The target is an M67 family peptidase from Sphingorhabdus.

Target sequence: MPLRISRKHLNELLEQAAAAGNLECCGLLLGRNDCLTQLVPCANIAKDPERNFELEPAILLSRHKAMRDGGLPIIGHYHSHPNGLSRPSATDAAQAVADGRYWLIIARDNVTAWRPLGEGAHVNRFESIPILVEG

Starting minibinder: QRELSSKERREKLERLIAAYPEIFANVDLDEFSDEDKDDLLEIVRVQGKNPSEEFVRKAVELIREDSQ

Modelled complex:
């Protein structure tokens, strides 16, 4: 199942990553039915933001409460890899929870989508998710 | 988003408290509603398996402020 992303949102992701330079940018993916509807940029509160990301908790709480009140669900998050790694890092794998949510990674001019796999026969690996760009 | 049972909520919250004992040392969890507990557990889960102490502390502070 591809993740559907508008050209506008794809360009916004690339612009955020470029603007962050050597720092990881991050934020939330909101949508339904495997369709990205809204990006919510978040402050990266990680102690070492050149190599790590951590979402600012206030935005998470706000969007979770909005979802409970009938707003768009959180379907995942994104972050950039300033070093150009176009896949989840070892740090990403250590944090991943197999909850069905998407991870978008922006590595310079490349955007890739991933979903953490369950415990099963494999460790916390990611499956690659095709992106369908619309518009 | 499957709702947690009371048992699942309690178990997840106990694990969170055990992982961050200094944060929860001055927090009376009985003053948190079931909804507040679910909010805390969910935003921690969305962040990841091993969030920083700073993340958890801010999350707890935000939920306490909202409950007042």
């Amino acid at each position: 199942m591809p993740l559907r992303i508008s050209r506008k949102h794809l360009n916004e992701l690339l612009e955020q990553a470029a603007a962050a330079g050597n720092l990881e940018c991050c934020g939330l993916l909101l949508g339904r039915n495997d369709c990205l509807t809204q990006l919510v940029p978040c402050a990266n509160i990680a102690k070492d933001p050149e190599r790590n990301f951590e979402l600012e908790p206030a935005i998470l709480l706000s969007r979770h409460k909005a979802m409970r009140d009938g707003g768009l669900p959180i379907i995942g998050h994104y972050h950039s890899h300033p070093n150009g790694l176009s896949r989840p890092s070892a740090t990403d794998a250590a944090q991943a929870v197999a909850d069905g949510r998407y991870w978008l990674i922006i590595a310079r001019d490349n955007v890739t989508a991933w979903r953490p796999l369950g415990e099963g026969a494999h460790v916390n690996r990611f499956e690659s998710i095709p992106i369908l760009v619309e518009g | 988003q499957r709702e947690l049972s009371s048992k699942e909520r309690r178990e997840k919250l106990e694990r969170l408290i055990a992982a961050y004992p200094e944060i929860f040392a001055n927090v009376d969890l009985d003053e948190f509603s079931d909804e507040d507990k679910d909010d805390l557990l969910e935003i921690v889960r969305v962040q990841g398996k091993n969030p920083s102490e700073e993340f958890v502390r801010k999350a707890v502070e935000l939920i306490r402020e909202d409950s007042q």

All structures and effects on binding described here are computed rather than measured, so they may be mistaken.

The first variant makes the substitution K58→R in helix 4 of the binder, and is predicted to be neutral. Lysine rests against the target's P57. Arginine keeps that contact and adds a salt bridge to the target's E56, but such pairs often earn little where water competes for both charges. The starting design remains the template, the best design so far and the base for the next variant.

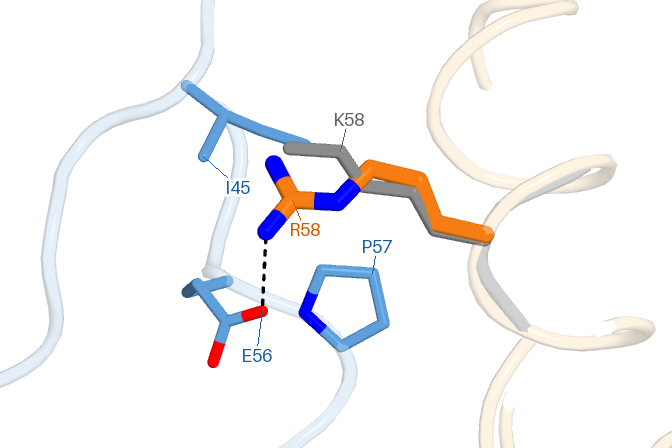
K58→R near the target's E56 and P57, with the old side chain gray, the new one orange and target residues blue. Here and below, any dashes link polar atoms that lie close in one sampled model; some don't hold up in repeat predictions, and the text doesn't count them.

N50→T, in the binder's loop between helices 3 and 4, is also predicted to make no real difference. Both residues hydrogen-bond to the target's Q95 through their backbone. Threonine adds a side-chain bond to Q95, which may simply replace one made with water.

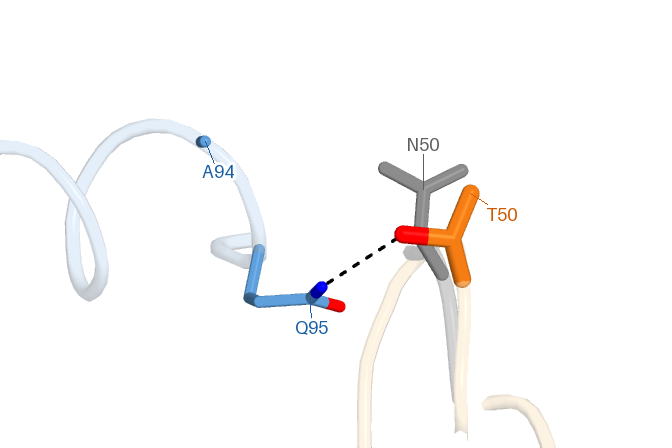
N50→T beside the target's A94 and Q95.

In helix 3, I43→L is predicted to be deleterious. Either side chain lies against the target's L60 and L61, so the contacts alone do not explain the loss. Isoleucine branches closer to the backbone than leucine, and that shape may fit this hydrophobic stretch of target helix better.

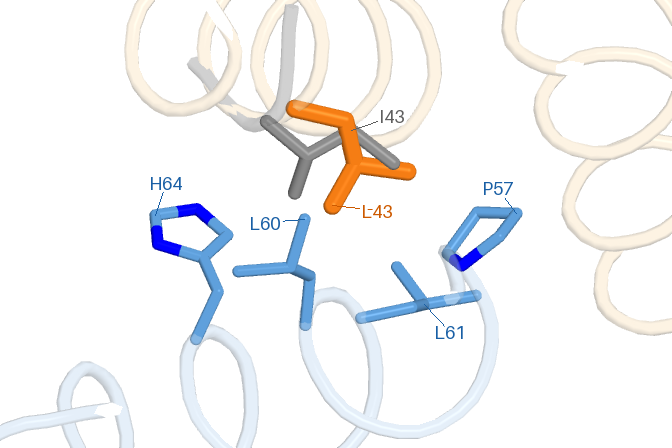
I43→L with the target's P57, L60, L61 and H64.

Back in the loop, N50→Q comes out neutral in the prediction. The longer amide leaves the backbone hydrogen bond to the target's Q95 intact. Together with the threonine result, this suggests that position 50 contributes mainly through its backbone.

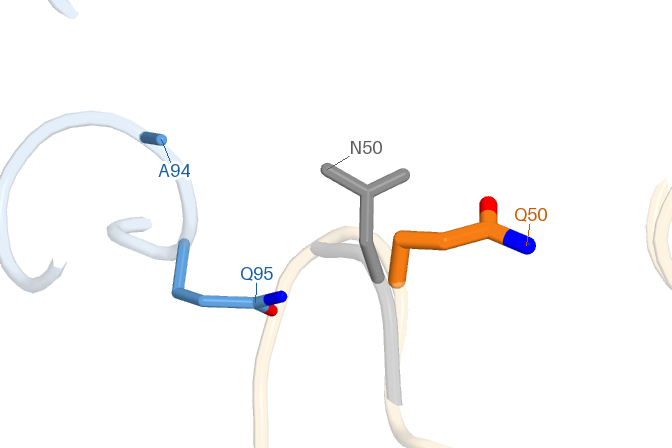
N50→Q next to the target's A94 and Q95.

The next variant combines R45→D and Q47→L in helix 3, S52→R in the loop and A59→F in helix 4. It is predicted to be strongly deleterious. Position 45 loses its salt bridge to the target's D99, and leucine cannot make Q47's hydrogen bond to the backbone of target L55. R52 swaps hydrogen bonds with target E54 for a salt bridge, but sits near the like charge of target K47. F59 reaches the target's P57, L60 and L61 while the binder's I43 loses L60 and L61, as though crowded out. No single substitution can be assigned the blame.

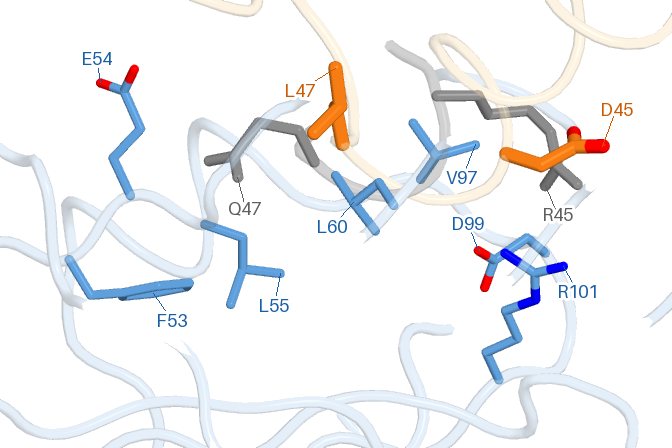
R45→D and Q47→L among target residues including E54, L55, D99 and R101.

E35→A, D39→E and E42→D in helix 3, together with D66→E in helix 4, are predicted to be deleterious. The binder's E35 and D39 both form salt bridges with the target's R68. Alanine cannot, and the longer E39 pairs with target K65 instead. D42 and E66 preserve their positions' salt bridges to the target's R101 and K65, so losing the grip on R68 is a plausible cause, though not an isolated one.

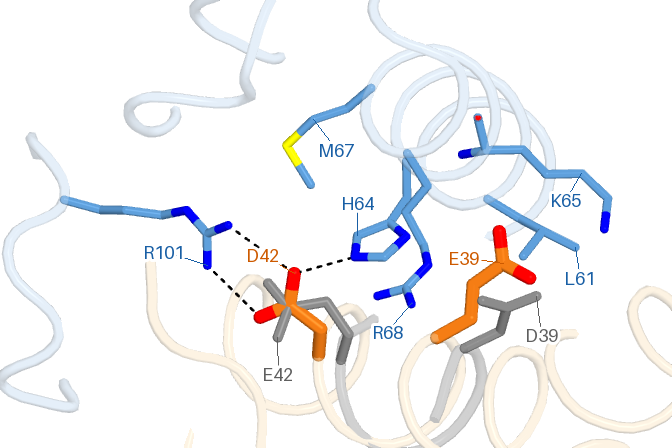
D39→E and E42→D near the target's H64, K65, R68 and R101.

For D39→H alone, the predicted effect is deleterious. Histidine still lies against the target's L61 and H64 and also touches K65, but it lacks aspartate's hydrogen bond to H64 and salt bridge to R68. The binder's E35 lets go of R68 too. A short acidic side chain at 39 appears to help organize this polar patch.

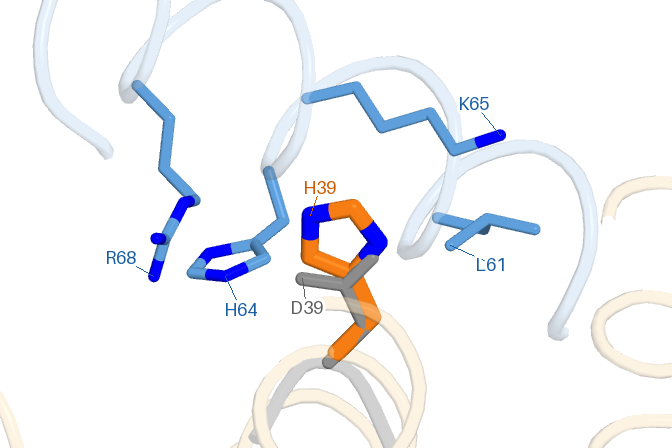
D39→H facing the target's L61, H64, K65 and R68.

Combining Q1→M at the binder's N terminus with D39→E, K58→A and D66→N gives a variant predicted to be severely deleterious. In the template, Q1 and K58 touch the target's M67 and P57, while D39 and D66 pair with its R68 and K65. The variant cannot be placed reliably on the target, so there are no new contacts to interpret. Disturbing both acidic positions at once may contribute.

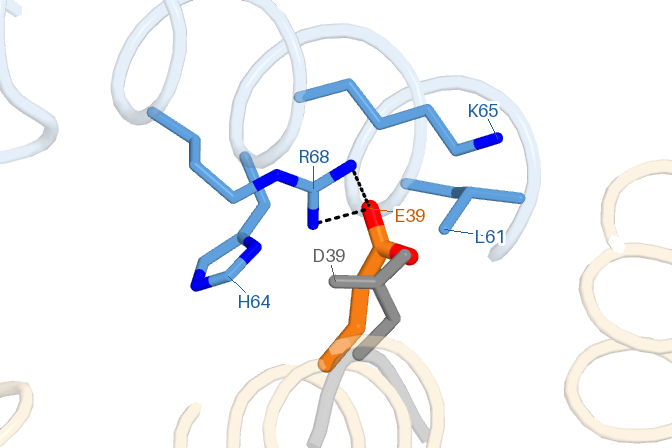
D39→E with the target's L61, H64, K65 and R68.

L62→I, in helix 4, is predicted to leave binding about the same. Isoleucine covers the target's P57 and A58 as leucine does, suggesting that this hydrophobic spot accepts either branching pattern. Some packing shifts elsewhere, without evident net effect, and the template keeps leucine.

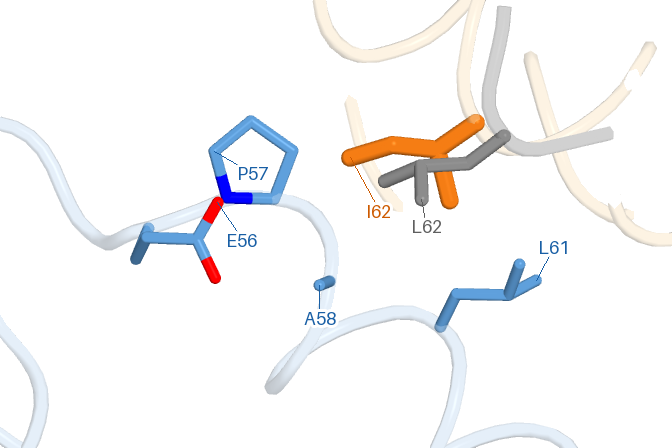
L62→I near the target's P57, A58 and L61.

The loop substitution K49→A is predicted to be beneficial. Alanine retains both the packing against the target's Q95 and the backbone hydrogen bonds to it, so these do not need lysine's long, charged side chain. The binder's N50 gains a hydrogen bond to the backbone of target A94, while its Q1 leaves target M67. Perhaps the smaller residue lets the loop settle more comfortably. This variant becomes the template.

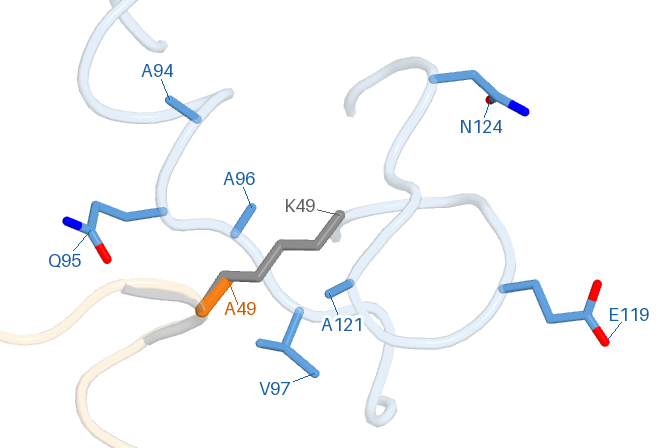
K49→A beside the target's A94, Q95, A96 and V97.

On that background, E42→D, Q47→R, K58→R and L62→I are together predicted to be strongly deleterious. D42 gains a hydrogen bond to the target's H64 but loses the salt bridge to R101, and the binder's D39 loses contact with H64. R47 pairs with target E54 and bonds to Q95, giving up the hydrogen bond to the target's L55 backbone. R58 and I62 make the same contacts as when each was neutral alone, which points tentatively to positions 42 and 47.

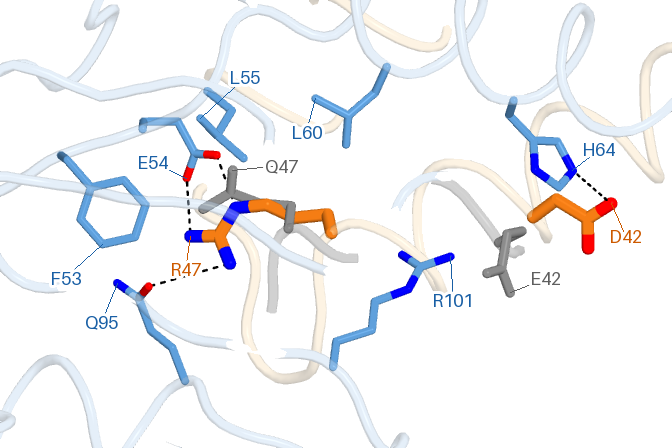
Q47→R and E42→D among the target's E54, L55, H64, Q95 and R101.

Another variant carries E35→W, D39→W and V46→I in helix 3, plus K58→Y, and its predicted effect is severely deleterious. The tryptophans replace the acids that pair with the target's R68, while positions 46 and 58 originally touch its L60 and P57. No dependable bound arrangement emerges. Bulky rings may be a poor match for the charged patch, but there are no contacts to confirm that.

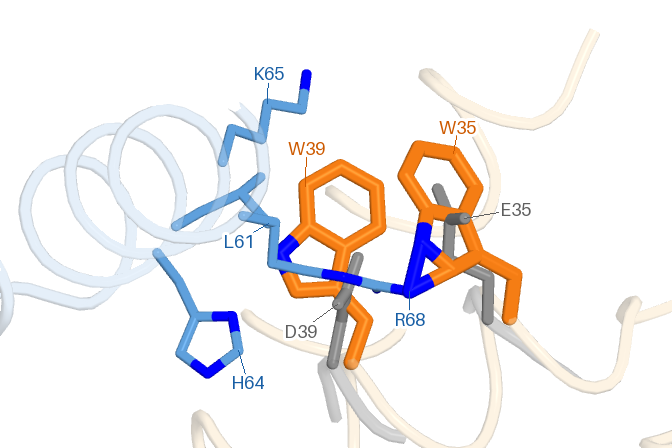
D39→W and E35→W near the target's L61, H64, K65 and R68.

G48→L, just after helix 3, is predicted to be deleterious. Glycine only grazes the target, whereas leucine presses against its F53, E54 and Q95. However, the binder's N50 loses its bond to target A94, and D39 loses a salt bridge it makes to target K65 in the current template. Glycine can adopt backbone angles that strain other residues, so the extra packing may come at the expense of loop shape.

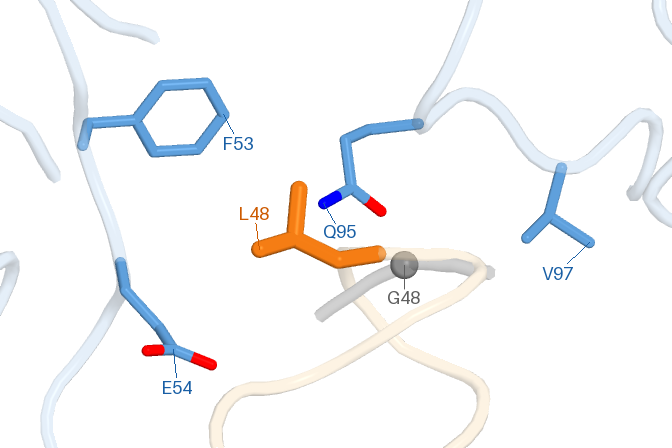
G48→L with the target's F53, E54, Q95 and V97.

With L62→M in helix 4, the prediction is again deleterious. Methionine keeps the target's P57 and A58 and extends to L61, while the binder's D39 loses its salt bridge to target K65. Since leucine and isoleucine are both tolerated, this site may prefer a compact, branched side chain to a long, flexible one.

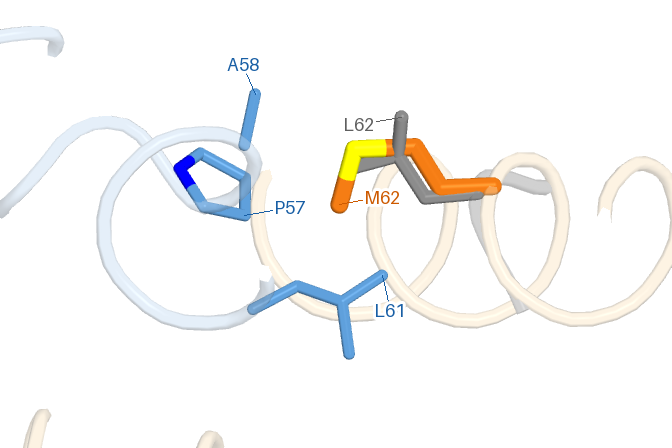
L62→M against the target's P57, A58 and L61.

Next come S5→T near the N terminus, E35→R and V46→F in helix 3, and E65→K in helix 4, a set predicted to be beneficial. Valine at 46 touches only the target's L60. Phenylalanine also reaches L28, L55, I74, G76, H77 and R101, apparently filling a largely hydrophobic pocket that extends to the target's strands. Next door, the binder's R45 gains a salt bridge to target E119.

Binder positions 5 and 65 make no lasting target contact, and R35 replaces a salt bridge to target R68 with a close approach of like charges. F46 is therefore the likeliest source of the gain, although no variant tests it alone. All four substitutions pass into the template.

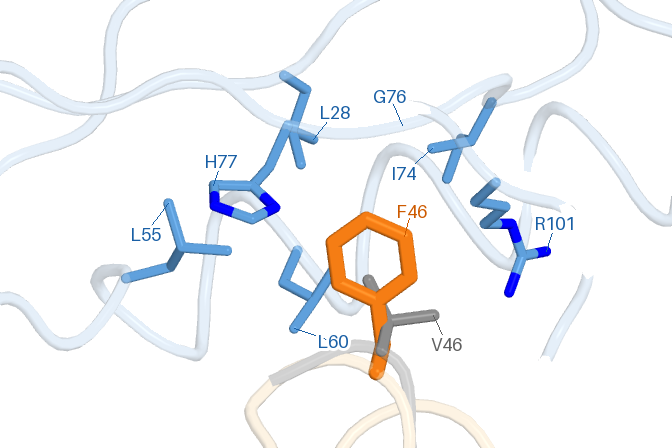
V46→F amid the target's L28, L55, L60, I74, G76, H77 and R101.

I17→V, in helix 1, is predicted to be neutral. Neither residue consistently touches the target. The salt bridge between binder R45 and target E119 disappears, hinting that it matters little, and the template keeps isoleucine.

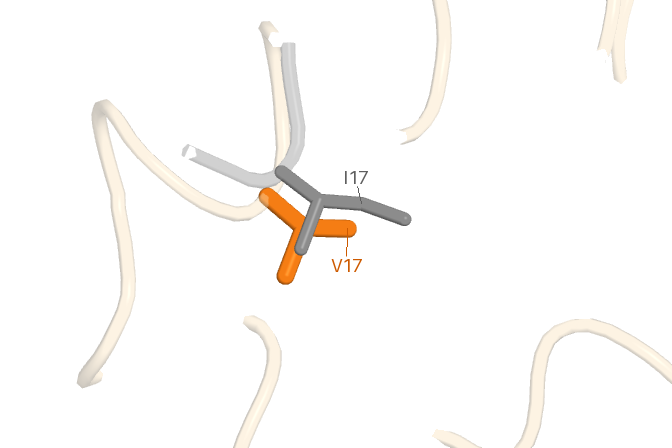
I17→V, with no target residue near enough to appear.

The best design overall carries S5→T, E35→R, V46→F, K49→A and E65→K. It is predicted to bind better than the starting design, and its interface is modelled with confidence.

Final sequence: QRELTSKERREKLERLIAAYPEIFANVDLDEFSDRDKDDLLEIVRFQGANPSEEFVRKAVELIRKDSQ

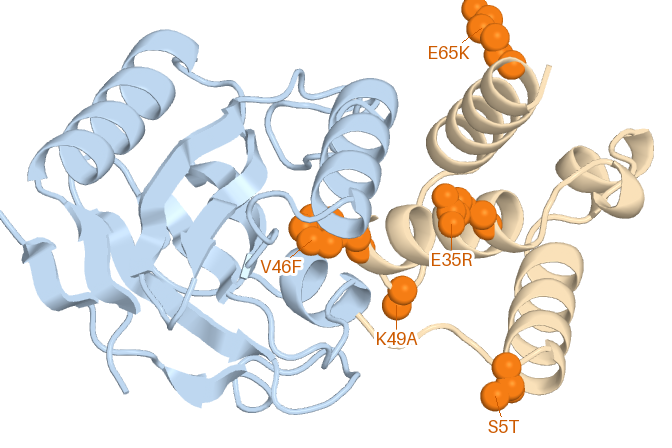
The final complex, with the target pale blue, the binder pale orange and side chains that differ from the start as orange spheres.

Against this target, the predictions favor a hydrophobic center on binder helix 3: isoleucine at 43 against the target's L60 and L61, and probably a large aromatic at 46 in the pocket by L28, L55 and I74. On helix 4, the binder's F55, I63 and a branched aliphatic residue at 62 cover the target's P57, A58 and L61.

Around that center, they favor polar side chains of suitable length. The clearest case is aspartate at 39 for the target's H64 and R68. Glutamate at 42 for target R101 and glutamine at 47 for the target's L55 backbone also look worth keeping, though that evidence comes from combined substitutions. The binder loop holds target Q95 largely through its backbone and fares best with glycine at 48 and alanine at 49, while positions 50 and 58 tolerate similar residues.

The predictions argue against leucine at 43, methionine at 62, bulk at 48 and reworking several polar anchors at once. Extra packing or a new salt bridge does not by itself improve predicted binding, especially when it displaces an existing interaction.